Engineer: The target is sporulation protein YqfC from unclassified Candidatus Arthromitus: MGKFIDDIKDVMVNKLDIPREIVKNSYKVIIDGDEFITIENHKGILKFQSDEIILRVDGGNFIIKGSKFVIVYISGKTIKLMGNIRGVNYDQL

The starting nanobody, numbered sequentially, is: EVQLVESGGGLVQPGGSLRLSCTTSTSLSSFIVMGWYRQAPGKQRELVASINSNGRAFYADSMKGRFTISRDNARNTVFLEMNNLTTEDTAVYYCNASRLRSDGELDDYWGQGTQVTVSS

Predicted complex (target, then binder):
């Protein structure tokens, strides 16, 4: 009976329409072809240069290396970039 | 404090044109990107156009060829020229500007919005 009550609470939390990523402050990276990269739920911009961008994310840093990076837009915790993407890395803290 | 003031909204007939203005209380060079967003009733706010500190402009696909974003650094003003307007362009239009602080945080500034209504 106690297990049943705990299961009901777990179901109610999931039915609050809170995706696990949002509850855990997960970030999301979308790469569109070889030109566009979008980062959702970043925690700040640590470096912004035309050849390297470093974003603070949950649990570490997200590093984007390439050339000719420019900002397409920023909205809340989302940033969209255009440029030549050479590589991406995640450095865990 | 940074202030953004939009003007130029109003009522226009289909096929008409409007020019929106967004005047900032600080130099435009302090922003890494500025843009125009819009929100129609019952819809999410969407990007219309943006312009970065290098002067390069980007447009949402549905706006191509009809809208032009530009900036006048001497007047601290960003413009949106809207041509060939349809009823689908009816929305509140918001000016946005973002500044990157030295600590890596973003300051995000919004105007109050200006209503654009396309109706015969």
């Amino acid at each position: 009976m106690g297990k049943f009550i705990d299961d009901i609470k777990d179901v109610m939390v999931n039915k609050l329409d809170i995706p696990r990523e949002i509850v855990k402050n997960s970030y999301k990276v979308i790469i569109d072809g070889d030109e566009f990269i979008t980062i959702e739920n970043h925690k700040g911009i640590l470096k912004f240069q035309s050849d390297e961008i470093i974003l603070r994310v949950d649990g570490g840093n997200f590093i984007i290396k390439g050339s000719k990076f420019v900002i397409v837009y920023i909205s809340g915790k989302t940033i969209k970039l255009m440029g030549n993407i050479r590589g991406v890395n995640y450095d865990q803290l | 404090e940074v202030q953004l003031v939009e003007s130029g909204g109003g009522l226009v007939q289909p096929g008409g044109s409007l020019r929106l203005s967004c005047t900032t209380s600080t130099s435009l060079s302090s922003f890494i990107v500025m843009g125009w967003y819009r929100q129609a009733p019952g819809k999410q706010r969407e990007l219309v156009a943006s312009i970065n500190s290098n002067g390069r402009a980007f447009y949402a696909d549905s706006m191509k060829g009809r809208f032009t974003i530009s900036r006048d650094n001497a007047r601290n003003t960003v413009f949106l020229e809207m041509n060939n307007l349809t009823t689908e362009d009816t929305a509140v239009y918001y000016c946005n500007a973002s500044r990157l602080r030295s600590d890596g945080e973003l300051d995000d500034y919004w105007g109050q919005g200006t209503q654009v209504t396309v109706s015969s």

Analyst: All structures and binding outcomes here are predictions, untested by experiment.

Engineer: What does I32M/S50H/N52F/G104M do to the nanobody?

Analyst: Originally, I32 touches target I71 and I74, and N52 grazes target V70 and I71. S50 and G104 hydrogen-bond to the target backbone at V72 and I45, respectively. The design ranks worse. It has no reliable pose, so the cause is unclear.

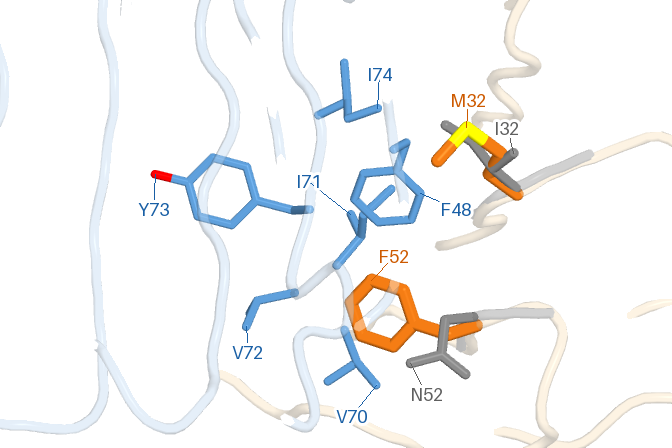
I32M and N52F overlaid on the earlier pose near target I71 and I74, with old side chains gray, new ones orange and target residues blue. Here and below, any dashes link polar atoms that lie close in one sampled model; the discussion ignores those that don't recur across predictions.

Engineer: And F58L alone?

Analyst: F58, in CDR2, lies against target V70, V72 and M82. Computed binding goes down, and the starting design stays. The model cannot place this variant confidently, so contacts offer no explanation.

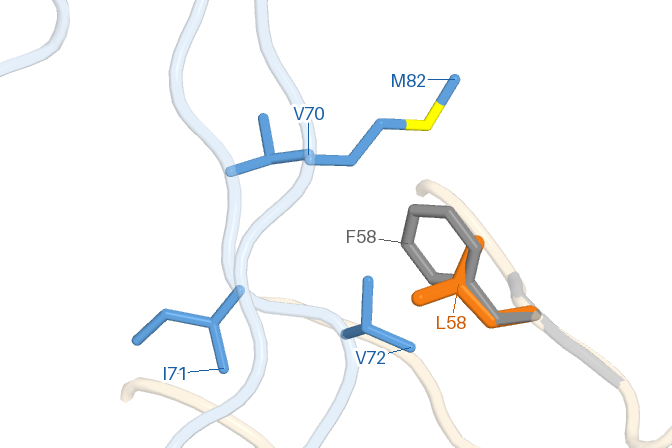
F58L overlaid on the earlier pose beside target V70, V72 and M82.

Engineer: What about L106I in CDR3?

Analyst: L106 rests on target I45 and I74. The predicted effect is positive, making this the working design. Isoleucine touches the same residues, so its branching may simply fit this hydrophobic patch better.

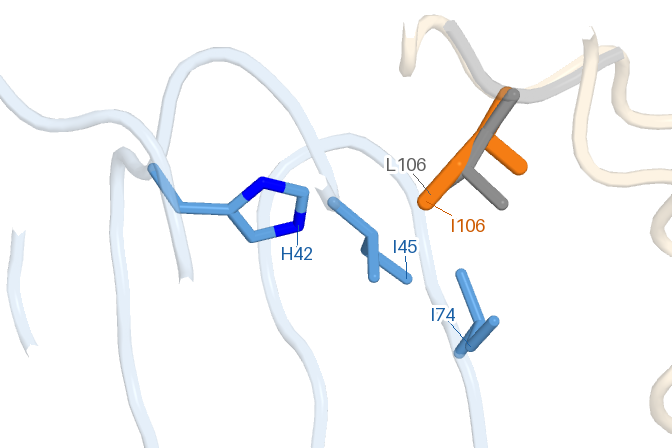
L106I beside target H42, I45 and I74.

Engineer: How does D108E fare?

Analyst: D108, also in CDR3, only brushes target I74 and G76. This design ranks better and is kept. Glutamate hydrogen-bonds to the G76 backbone, probably because its extra methylene supplies the reach. Binder N52 also gains packing against target I71 and a bond to its backbone.

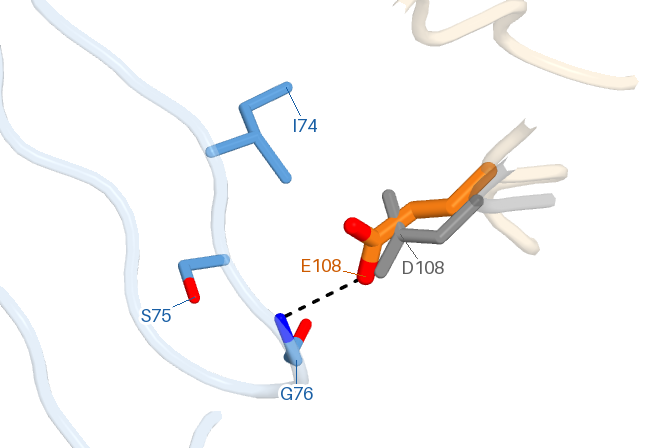
D108E beside target I74, S75 and G76.

Engineer: What happens with S50V/R56Q/S98T/E108Y?

Analyst: S50 and E108 bond to the target backbone at V72 and G76. Binder R56 skims target K68, V70 and M82, while S98 contacts target I74. Computed binding falls sharply, and no dependable pose emerges. Valine cannot make serine's side-chain bond, but that is only one possible cause.

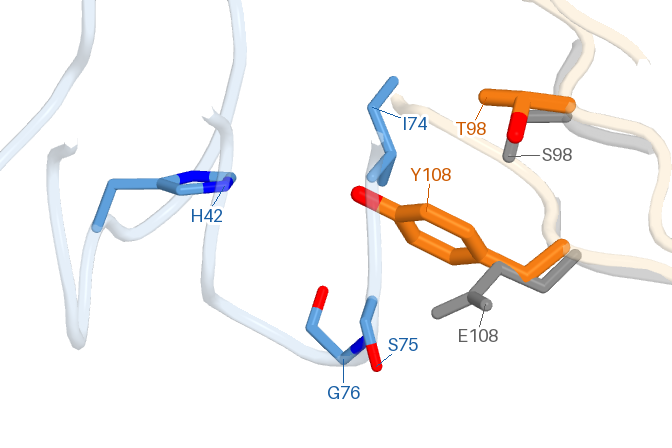
E108Y and S98T overlaid on the earlier pose near target I74, S75 and G76.

Engineer: And F58I?

Analyst: In the working design, F58 meets target F36, V72 and M82. The variant is more likely to bind, by the model, and carries forward. I58 covers target V70, V72 and M82. Leucine is equally large and ranks worse, so shape may matter, though that comparison lacks L106I and D108E.

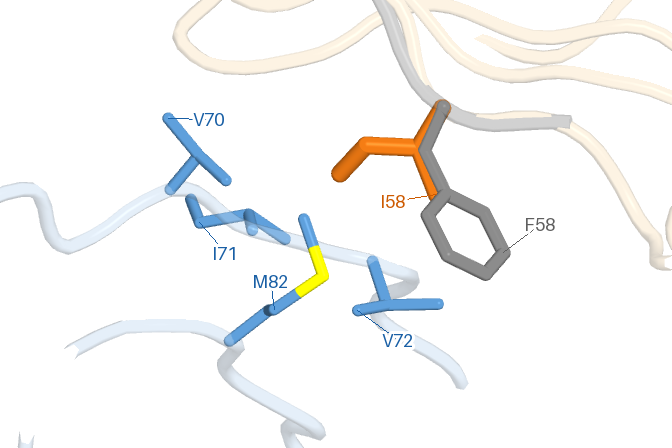
F58I near target V70, V72 and M82, with the old binder overlaid on the new pose.

Engineer: What about the neighboring mutation A57T?

Analyst: A57 makes no lasting target contact. The ranking is about the same, so alanine stays. Threonine finds no steady partner either, which probably explains the indifference.

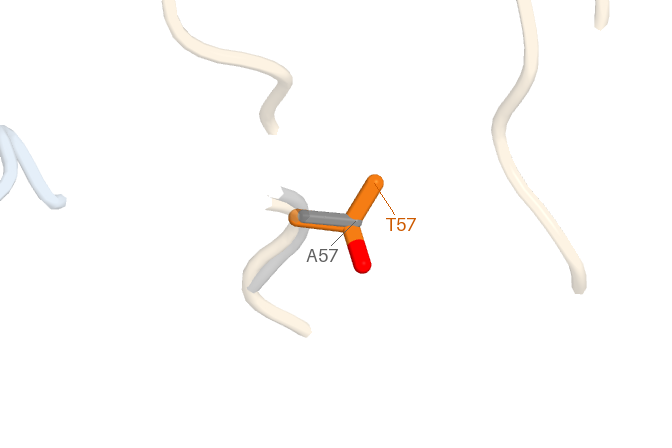
A57T, with no target residue close enough to draw.

Engineer: What does E108D do to the working design?

Analyst: E108 lies against target S75 and bonds to the G76 backbone. The predicted effect is negative. Aspartate holds no steady contact, and binder S98 loses its packing with target I74. This reversal supports the idea that reach matters.

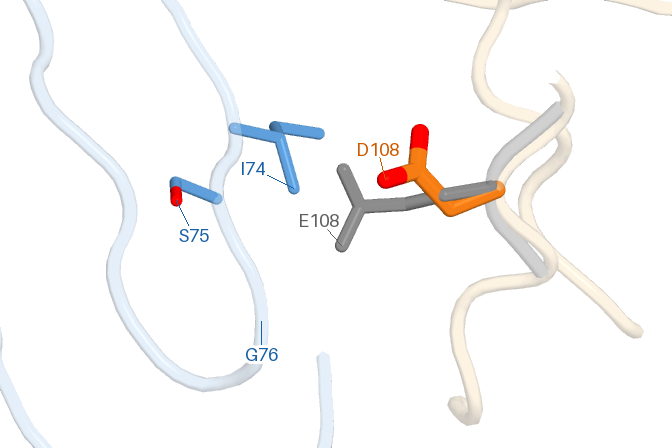
E108D beside target I74, S75 and G76.

Engineer: How about V33F/N54G/I58F/S98A?

Analyst: V33, in CDR1, touches target I71 and I74, and N54 grazes target V70. I58 covers the target's V70, V72 and M82, and S98 meets its I74. The design ranks far worse, so the working design still carries just L106I/D108E/F58I. F33 adds target Y73, F58 trades target V70 for F36, G54 has no steady contact, and A98 hardly reaches target I74. Binder L47 and S50 gain contacts, but N52 loses its bond and packing with target I71. Bulky F33 may shift the interface, though its effect is not isolated.

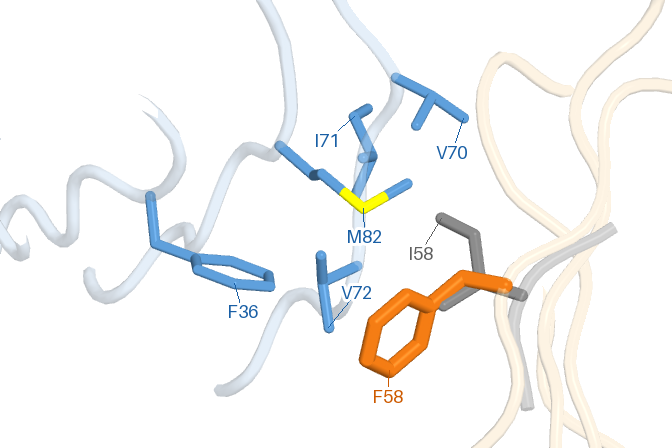
I58F beside target F36, V70, V72 and M82.

Engineer: What does V33K/R56Y/G104L/E108Y do?

Analyst: V33 sits against target I71 and I74, and binder R56 against target V70. G104 bonds backbone to backbone with target I45, and E108 engages target S75 and G76. By the model, binding is far less likely. There is no trustworthy pose. Placing lysine's charge among isoleucines could be costly, as could losing glycine's flexibility.

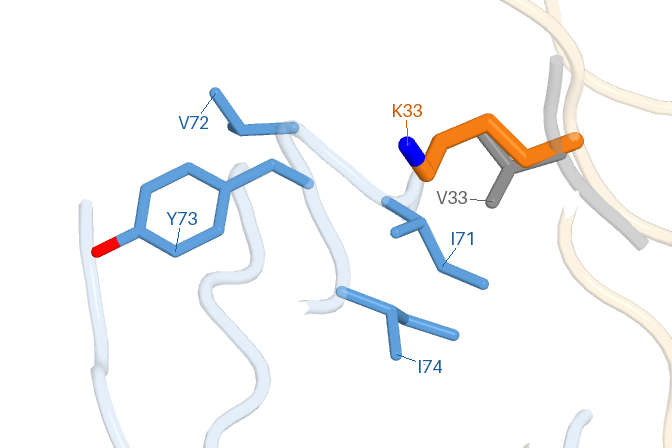
V33K overlaid on the earlier pose near target I71 and I74.

Engineer: And S98A/D103H/E105P/E108D, all in CDR3?

Analyst: S98 touches target I74, D103's backbone bonds to target R56, E105 brushes target K43, and E108 holds target S75 and G76. The predicted effect is strongly negative. H103 and D108 lack steady contacts, while A98 and P105 only graze the target. G104 loses its bond to target I45, N52 loses packing with target I71, and I32 trades target I74 for F48. E108D ranks worse alone, and proline may also distort the loop.

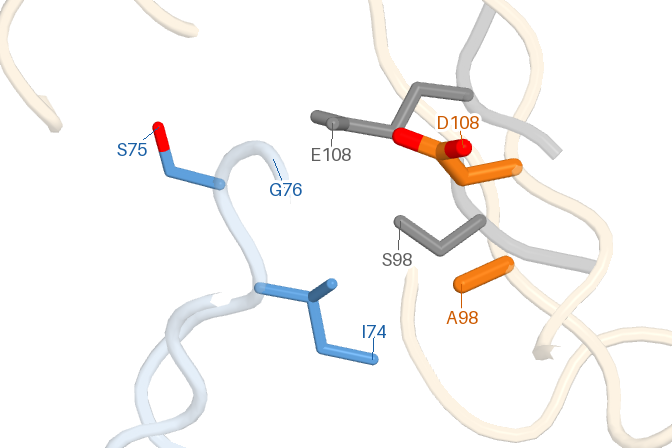
E108D and S98A beside target I74, S75 and G76.

Engineer: How does S50E/N52D/I58V/I106Y compare?

Analyst: S50 and N52 bond to the target backbone at V72 and I71. I58 covers target V70, V72 and M82, and I106 covers target I45 and I74. The design ranks far worse, with no credible placement. New acidic groups beside a hydrophobic strand may be expensive to bury.

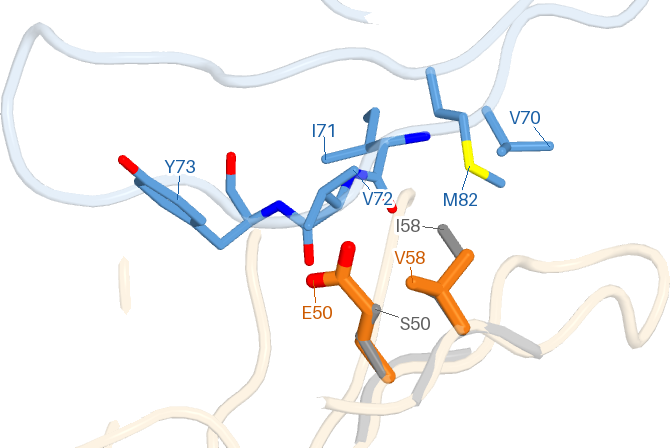
S50E and I58V overlaid on the earlier pose near target V70, V72 and M82.

Engineer: What about V33I/S50F/N52I/I58M?

Analyst: The existing residues line the target strand from V70 to I74, with S50 and N52 bonding to its backbone. Computed binding drops steeply, and the pose is uncertain. Neither phenylalanine nor isoleucine can supply those side-chain hydrogen bonds, which may contribute.

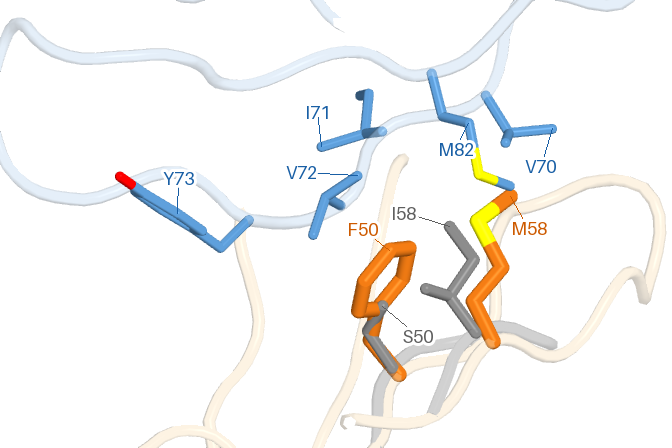
I58M and S50F overlaid on the earlier pose near target V70, V72 and M82.

Engineer: And S50T/R56G/A57T/I58Y?

Analyst: S50 bonds to target V72, binder R56 touches target V70, A57 has no steady partner, and I58 meets target V70, V72 and M82. Computed binding goes up, and all four mutations join the working design. T50 bonds to the backbones of target I71 and V72, and Y58 lies against target F36, V72 and M82. G56 and T57 make only glancing contact. The added bond and aromatic packing may help, but no mutation can take sole credit.

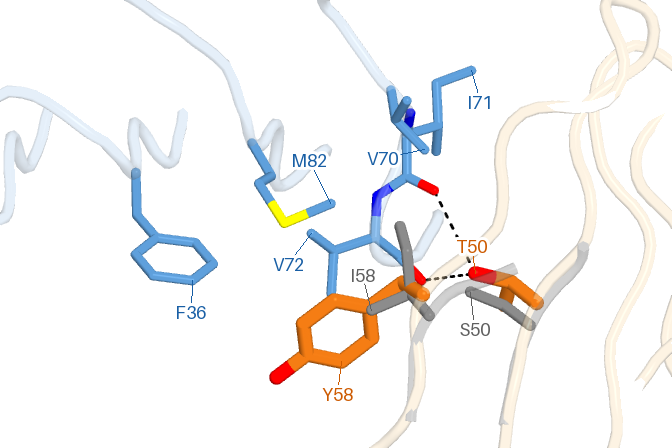
I58Y and S50T beside target F36, I71, V72 and M82.

Engineer: What does N52L do?

Analyst: N52 nestles against target V70 and I71 and bonds to the I71 backbone. The design ranks worse. Leucine retains the packing without the bond, suggesting that asparagine's amide matters.

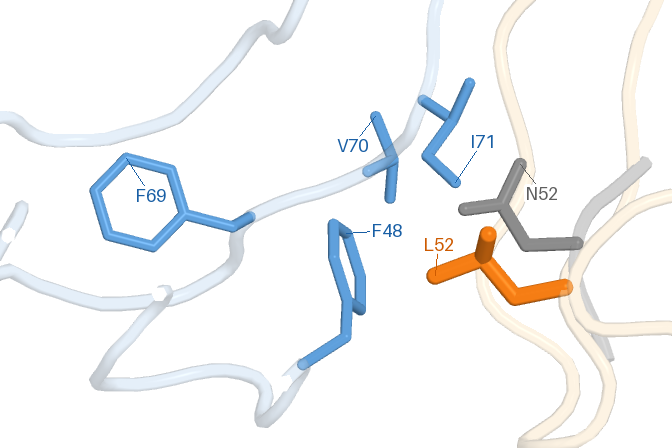
N52L beside target V70 and I71.

Engineer: And I32F/N52L/L100V/D103E?

Analyst: I32 touches target F48 and I71, N52 holds target V70 and I71, L100 meets target I45, and D103's backbone bonds to target R56. This design is much less likely to bind, by the model. F32 adds target I45 and I74, I106 gains target H42, and V100 and E103 keep their partners. However, the bonds from position 52 to target I71 and from T50 to target V72 disappear, as does packing of V33 with target I74 and L47 with target Y73. Beyond the cost of N52L, the larger F32 may displace its neighbors.

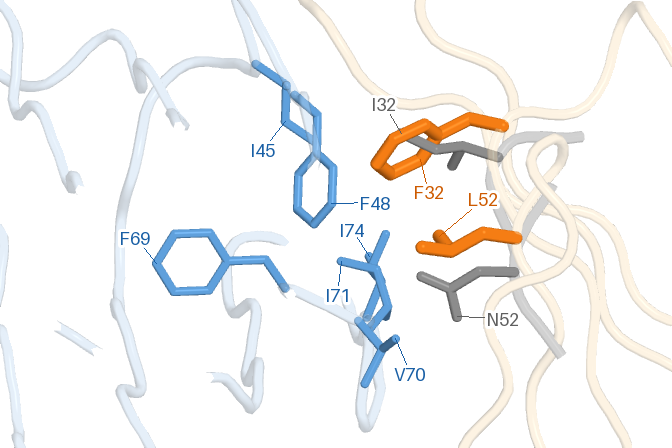
I32F and N52L beside target I45, F48, V70, I71 and I74.

Engineer: How about E108K?

Analyst: E108 contacts target S75 and bonds to the G76 backbone. The predicted effect is negative. Lysine bonds to the backbone of target I74 instead, and binder L47 loses its packing with target Y73. Length alone seems insufficient, perhaps because lysine donates hydrogen bonds where glutamate accepts them.

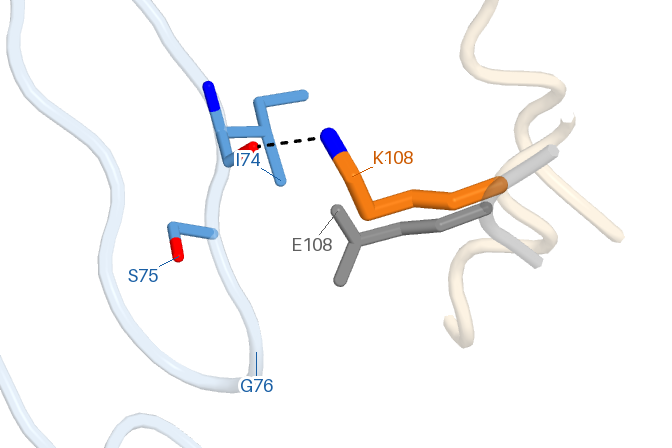
E108K beside target I74, S75 and G76.

Engineer: Which design is best overall?

Analyst: The one carrying S50T/R56G/A57T/F58Y/L106I/D108E, which ranks far better than the start and has a confidently predicted interface: EVQLVESGGGLVQPGGSLRLSCTTSTSLSSFIVMGWYRQAPGKQRELVATINSNGGTYYADSMKGRFTISRDNARNTVFLEMNNLTTEDTAVYYCNASRLRSDGEIDEYWGQGTQVTVSS

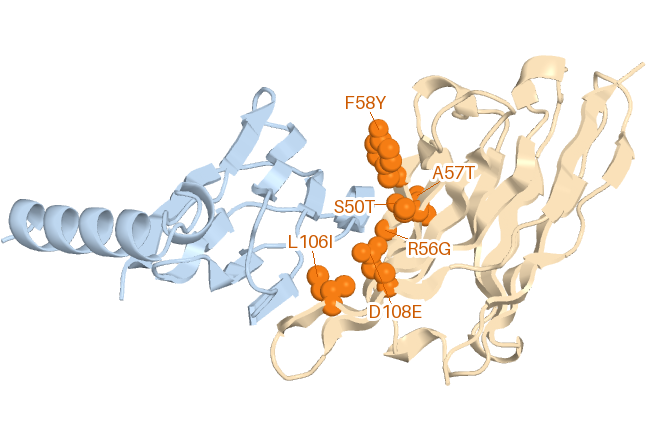
The final complex, with the target pale blue, the binder pale orange and side chains changed from the start as orange spheres.

Engineer: What does this target want from a binder?

Analyst: The predictions favor hydrophobic cover around the target's V70 to I74 strand, together with hydrogen bonds to its backbone. Binder I32, V33 and framework L47 supply that cover, with isoleucine or, alongside the other CDR2 mutations, tyrosine at 58. Binder L100 and I106 cover target I45.

For the bonds, the predictions favor a small hydroxyl side chain at 50, asparagine at 52 and glutamate at 108. In CDR3, the backbones of D103 and G104 engage target R56 and I45, and E105 forms a salt bridge with target K77.

They disfavor leucine at 52 or 58, and aspartate or lysine at 108. Bulky or charged residues at 33 and 50, and replacing G104, also look risky, although that evidence comes only from combined mutations.